The target was a sulfurtransferase TusA family protein from Micrococcales.

Target sequence, possibly a single domain: MSAETPAGTEPSATGERVLLDNRRIPCAVGLIKAARTIADLESGTVLEIWSRDRFAPMEIPIWAERDGHLATALGRRGRWPTGYYVFEVVKDALPG

Starting nanobody, numbered sequentially along the chain: EVQLVESGGGLVQAGGSLRLSCVASGISSSLDVAAWYRQPPGNERDWVATIVRSRTLYADSVKGRFTVSRDNAKNTLYLQMNSLEPEDTATYYCWDYSKRIWGQGTLVTVSS

Backbone model:
Amino acid sequence: MSAETPAGTEPSATGERVLLDNRRIPCAVGLIKAARTIADLESGTVLEIWSRDRFAPMEIPIWAERDGHLATALGRRGRWPTGYYVFEVVKDALPG
Amino acid sequence: EVQLVESGGGLVQAGGSLRLSCVASGISSSLDVAAWYRQPPGNERDWVATIVRSRTLYADSVKGRFTVSRDNAKNTLYLQMNSLEPEDTATYYCWDYSKRIWGQGTLVTVSS
């Protein structure tokens, strides 16, 4: 069996993961950085975003949907008040 | 003017259920992109659930127990809360993304 990989397919989605630590910046700046970062990634790459902004759980999914990415919430790491949200955004993975 | 009014809060025993409603009044009101937040006593307001058109996301602490839904005909956002725990005690707020407004809140008290 040849291990041919179809060109332009999902190898980066299963193994590629990029961390964006936005814990120390406001959500608006964080989204600009997320958009710039994900623009340079291959389709299917997972961008993991960390944020302390209490509106990130609204802003990240909205941004991801507008740009065709799939956002999921992985939960919160740490305890209140120093905890942060963790999201996975998969580039170009929004269905439809 | 758009206003959000939450209702359905109250006192409930641990393990119980409640359904919260958030009614958006006003002709141009839209809950296509909205969220539930909650403020426990003595703490800051924290995220519970988000709805973006047809997609939903949940805070880890409520996943599997809470369900957000929307009735577009009634301009109403719902939060179904099952298997309630004392840690769910909070004032629950509806947030409308497009208008950047909060409702007035509805108090949920879960007793052990």

Everything said here about structures and binding comes from computational prediction, and none of it was measured.

The first nanobody mutant, R55P/Y97M, scored far below the starting design. In CDR2, Arg55 had rested against the target's Leu94 and Pro95. In CDR3, Tyr97 had covered the target's helical Met58, Glu59 and Ile62 and hydrogen-bonded to Glu59. The mutant could not be placed reliably on the target, so its contacts were unknown. Proline restricts the backbone and methionine lacks a broad, flat ring, and either change could have been responsible.

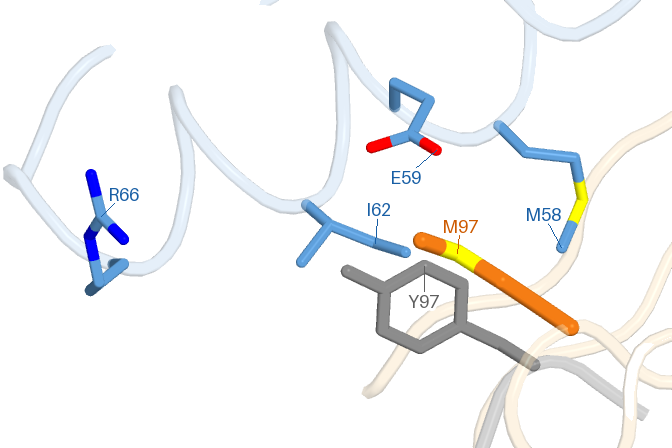
Y97M beside target Met58, Glu59 and Ile62, with the old side chain in gray, the new one in orange and the target's residues in blue. Here and below, any dashes link polar atoms that lie close in one sampled model; the text goes by what most predictions agree on, which may be fewer bonds.

V33W/R55V was strongly disfavored by the calculation. Val33, in CDR1, had made a compact hydrophobic contact with the target's Ile62, and tryptophan put a much larger group in its place. Valine at binder position 55 removed the charge and most of the reach toward the target's Leu94 and Pro95. No dependable complex emerged, and this mutant alone could not separate the two effects.

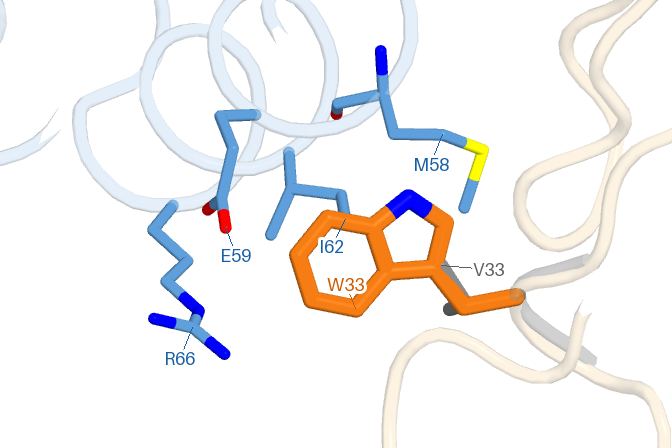
V33W near target Met58, Glu59 and Ile62, with the mutant laid onto the earlier design's pose.

A35Y was predicted to be highly deleterious. The methyl group of Ala35, in CDR1, had sat against the target's Met58, while the tyrosine mutant had no well-defined binding mode. Several other nanobody side chains already surrounded that methionine, so there was probably no room for an added ring.

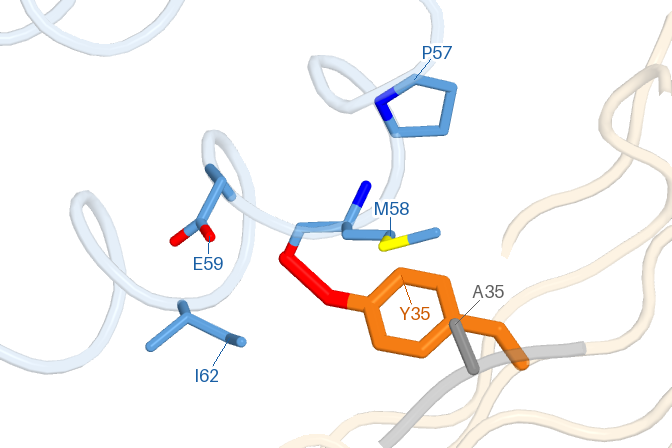
A35Y beside target Pro57, Met58, Glu59 and Ile62.

The CDR1 mutation S29H was predicted to be neutral. Neither serine nor histidine made a lasting contact with the target, which suggested that this position lay outside the interface. Elsewhere, framework Glu44 stopped packing against the target's Trp80, with no evident effect on the outcome. The starting design remained the best design so far.

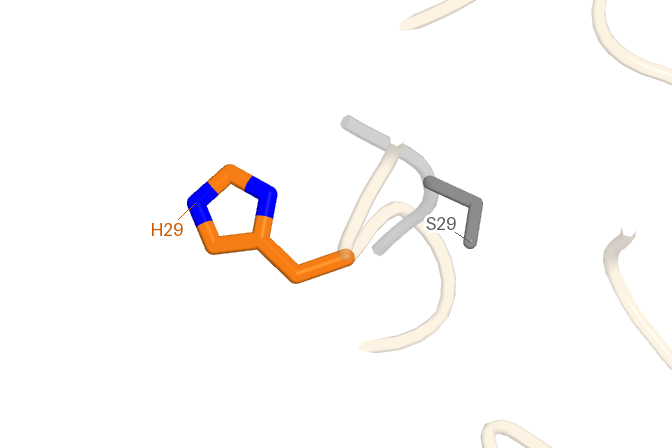
S29H, with the old binder laid onto the new pose and no target residue near enough to be drawn.

T50V/Y97L was a much poorer predicted binder. Thr50, in CDR2, had hydrogen-bonded to the backbone of the target's Pro57 and touched Met58. Valine has nearly the same shape but no hydroxyl, while leucine at binder position 97 gave up both the ring and the hydroxyl that had faced the target's Glu59. The placement of the mutant was uncertain, and the loss could not be assigned to one mutation.

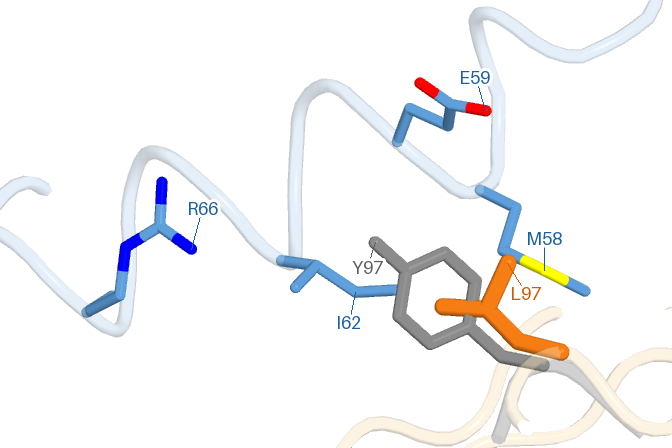
Y97L beside target Met58, Glu59 and Ile62.

By the score, V52K was far inferior to the starting design. Val52, in CDR2, had lain against Pro61 and Glu65 on the target helix. A lysine might in principle have paired with that glutamate, but the calculation settled on no convincing complex. The site seemed to suit a short nonpolar side chain better than a long charged one, especially as the nanobody's Arg53 already formed a salt bridge with the target's Glu65.

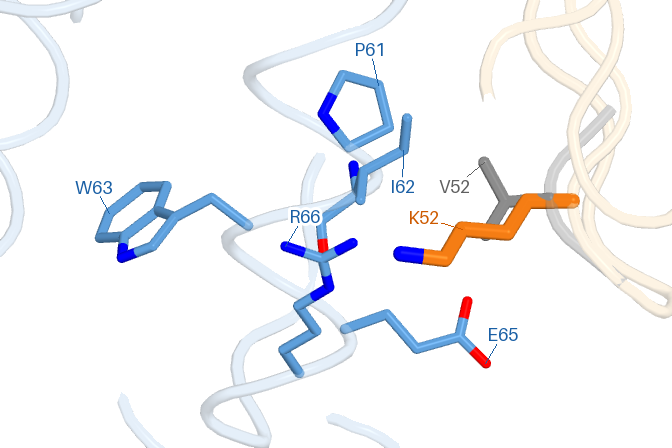
V52K near target Pro61, Ile62, Glu65 and Arg66, with the mutant laid onto the earlier design's pose.

V52H/L57R also scored far below the best design so far. Histidine replaced the small valine at the helix with a polar ring. Leu57, also in CDR2, had fitted between the target's helical Pro61 and the strand residues Thr72 and Phe87, a largely nonpolar patch where an arginine would be costly to bury. Both mutations were plausible liabilities, but there was no trustworthy structure in which to examine them.

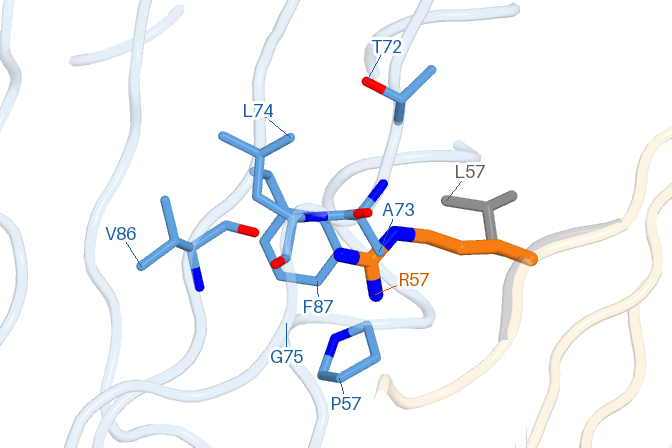
L57R near target Pro57, Thr72, Ala73 and Phe87, with the mutant laid onto the earlier design's pose.

The calculation heavily disfavored T50Y and left its binding mode unresolved. Tyrosine kept a hydroxyl, but carried it much farther from the nanobody backbone than threonine had. It probably could neither reproduce the hydrogen bond to the backbone of the target's Pro57 nor fit beside Met58.

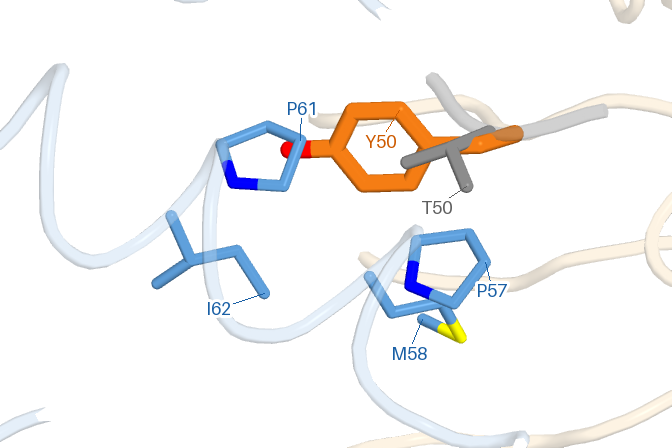
T50Y beside target Pro57, Met58, Pro61 and Ile62.

Y97F was predicted to be strongly deleterious. The mutation removed only the hydroxyl of Tyr97, the group able to donate a hydrogen bond to the target's Glu59, yet the nanobody no longer docked with any certainty. This suggested that, in the starting design, a plain phenyl ring was not enough to hold the target's Met58, Glu59 and Ile62.

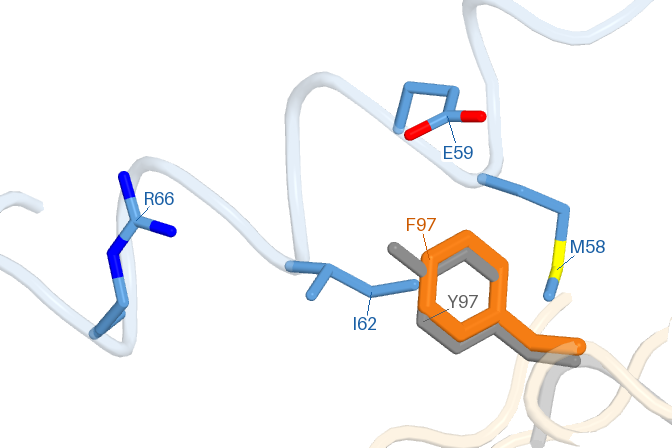
Y97F beside target Met58, Glu59 and Ile62.

On its own, V33W was far inferior by the score. The contact of Val33 with the target's Ile62 was given up, and no reliable arrangement replaced it, most likely because the indole was too large for the space. This mutation was therefore sufficient to account for the result with V33W/R55V, which left the effect of R55V open.

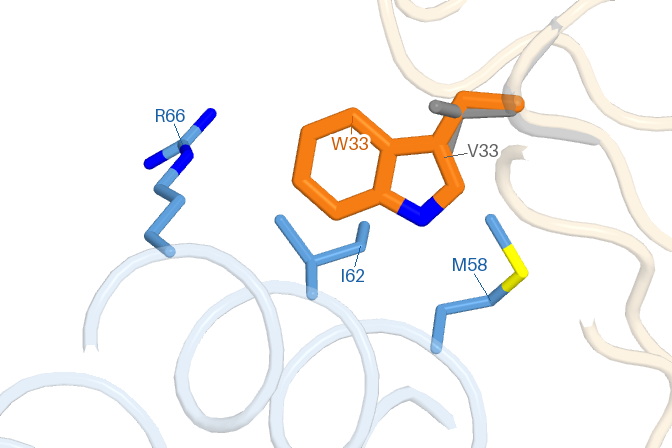
V33W near target Met58, Ile62 and Arg66, with the mutant laid onto the earlier design's pose.

R55H/Y97V came out as a far poorer predicted binder, again without a credible complex. Histidine shortened the side chain that had reached the target's Leu94 and Pro95. Valine was much too small to cover the stretch of target helix that Tyr97 had spanned. Given Y97F, the mutation at position 97 was the likelier cause, although it was not tested alone.

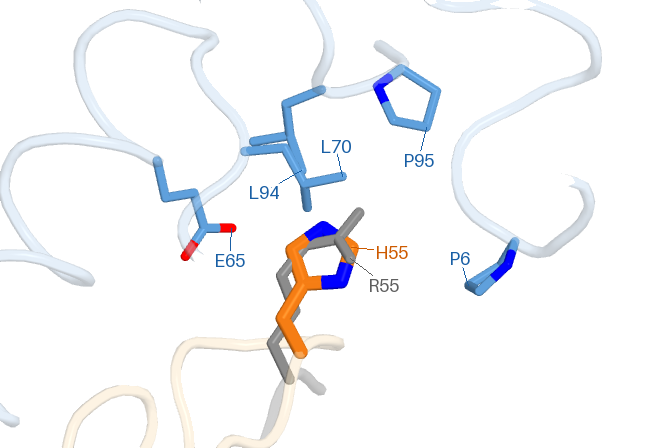
R55H near target Glu65, Leu70, Leu94 and Pro95.

L57G scored far below the starting design. Glycine removed the whole side chain that had met the target's Pro61, Thr72 and Phe87, and the mutant's position on the target was poorly determined. An unfilled hydrophobic patch and a more flexible CDR2 could both have contributed.

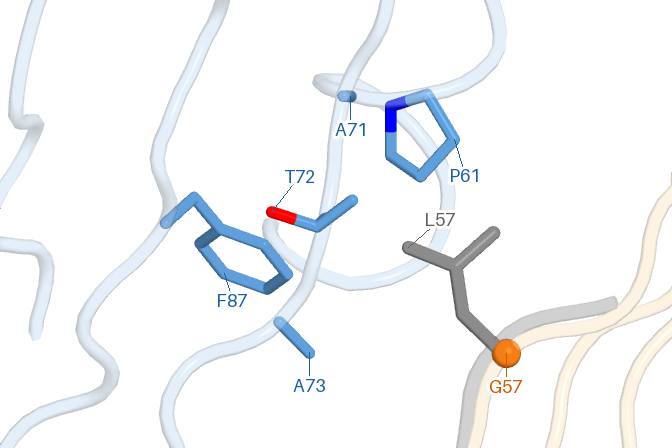
L57G near target Pro61, Thr72 and Phe87, with the mutant laid onto the earlier design's pose.

R55V/Y97W was favored by the calculation and became the best design so far, so both mutations were carried forward. Val55 only grazed the target's Glu65 and Leu94, in place of the arginine's contacts with Leu94 and Pro95. Trp97 covered the target's Met58, Glu59 and Ile62 as tyrosine had, but without the hydrogen bond to Glu59, and the nanobody's Arg100 also lost its salt bridge to that glutamate. Meanwhile, binder Val52 gained a contact with target Ile62, and binder Leu57 with target Ala71.

The polar links to the target's Glu59 were thus dispensable in this combination. One reading was that the larger indole made up for them through nonpolar contact, as phenylalanine could not. Neither mutation was tested alone, however, so the gain belonged to the pair.

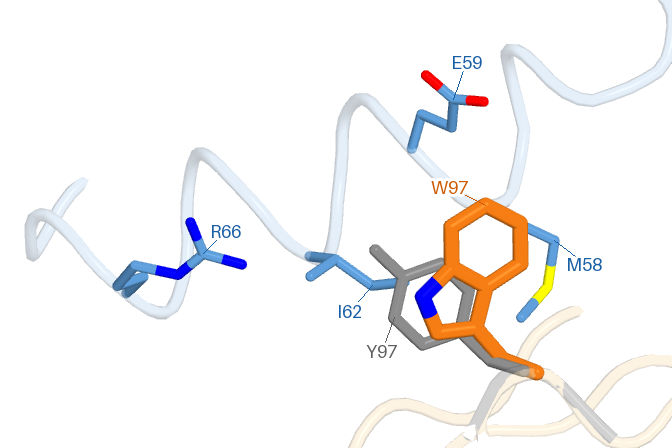
Y97W beside target Met58, Glu59 and Ile62.

Added to that design, L57F was predicted to be markedly deleterious. The new phenylalanine still touched the target's Pro61 and Ala71, but missed Thr72 and Phe87, which leucine had reached. Binder Tyr37 also lost contact with target Phe55, and binder Val52 with target Glu65. A new hydrogen bond from Trp97 to the target's Glu59 did not compensate. The rigid ring apparently fitted between helix and strands less well than the branched leucine, so hydrophobicity alone was not enough.

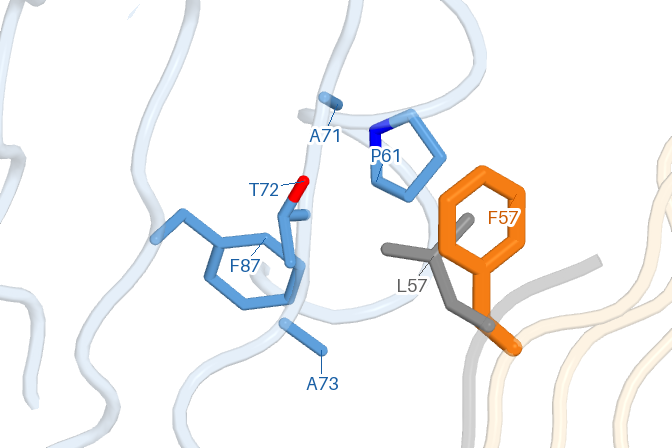
L57F beside target Pro61, Ala71, Thr72 and Phe87.

W95L scored above the best design so far and replaced it, keeping R55V/Y97W. Trp95, in CDR3, had contacted both the target's loop residue Phe55 and Met58, whereas Leu95 contacted only Phe55. The contacts did not explain the gain. Possibly the smaller side chain relieved crowding next to the newly introduced Trp97.

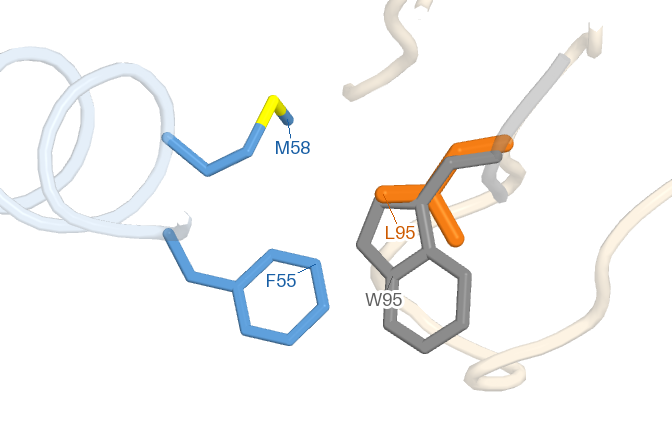
W95L beside target Phe55 and Met58.

L57N/Y58L was inferior by the score and was not kept. Asn57 hydrogen-bonded to the backbone of the target's Ala71 and Ala73 and lay against Thr72 and Ala73, but gave up leucine's contacts with Pro61 and Phe87. At the neighboring CDR2 position 58, tyrosine and leucine each only brushed the target's Ala73. The new hydrogen bonds seemed a poor exchange for the hydrophobic fit, although Y58L may have contributed to the decline.

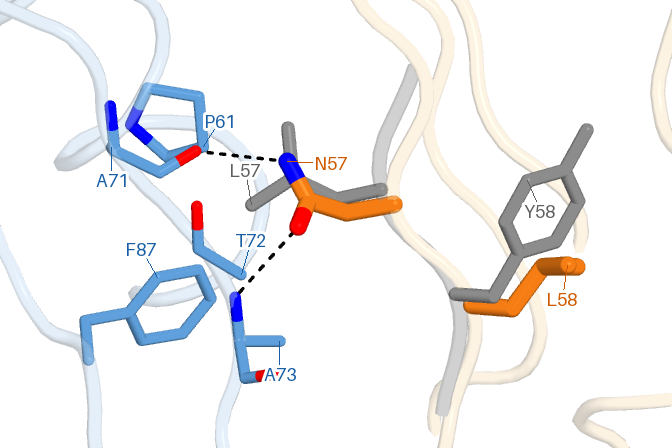
L57N/Y58L beside target Pro61, Ala71, Thr72, Ala73 and Phe87.

The best design overall was R55V/W95L/Y97W. It was a far better predicted binder than the starting nanobody, and its interface was modelled with confidence.

Final sequence: EVQLVESGGGLVQAGGSLRLSCVASGISSSLDVAAWYRQPPGNERDWVATIVRSVTLYADSVKGRFTVSRDNAKNTLYLQMNSLEPEDTATYYCLDWSKRIWGQGTLVTVSS

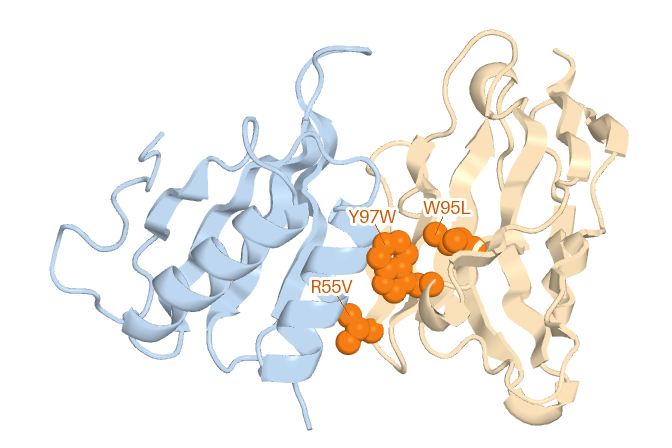
The whole final complex, with the target in pale blue, the binder in pale orange and the side chains that differ from the start as orange spheres.

Taken together, the predictions favored a close, mostly nonpolar fit around the target's Phe55 and its helix from Pro57 to Glu65. Small binder residues suited the helix face: Val33 at target Ile62, Ala35 at Met58, Val52 at Pro61, Ile62 and Glu65, and Thr50 with its hydrogen bond to the Pro57 backbone. Binder position 97 did best with a large aromatic, and in the final design its tryptophan spanned target Phe55, Met58, Glu59 and Ile62. Alongside it, leucine was preferred to tryptophan at binder position 95. Binder position 57 favored a branched aliphatic side chain, with leucine linking the target's Pro61 to Ala71, Thr72 and Phe87. A short valine was acceptable at binder position 55.

The rest of the modelled interface came from residues that were never varied. Binder Arg53 and Asp46 formed salt bridges with target Glu65 and Arg76, respectively, and binder Tyr37 and Lys63 hydrogen-bonded to the target backbone. Framework Trp47 lay on the target's Pro57, Ala73 and Tyr85, and framework Trp102 on its Phe55.

The calculations argued against bulky rings at binder positions 33, 35 and 50, a long charged residue at 52, replacing the leucine at 57, and side chains smaller than tyrosine at 97. On this target, an extra hydrogen bond did not appear to repay a loss of hydrophobic fit.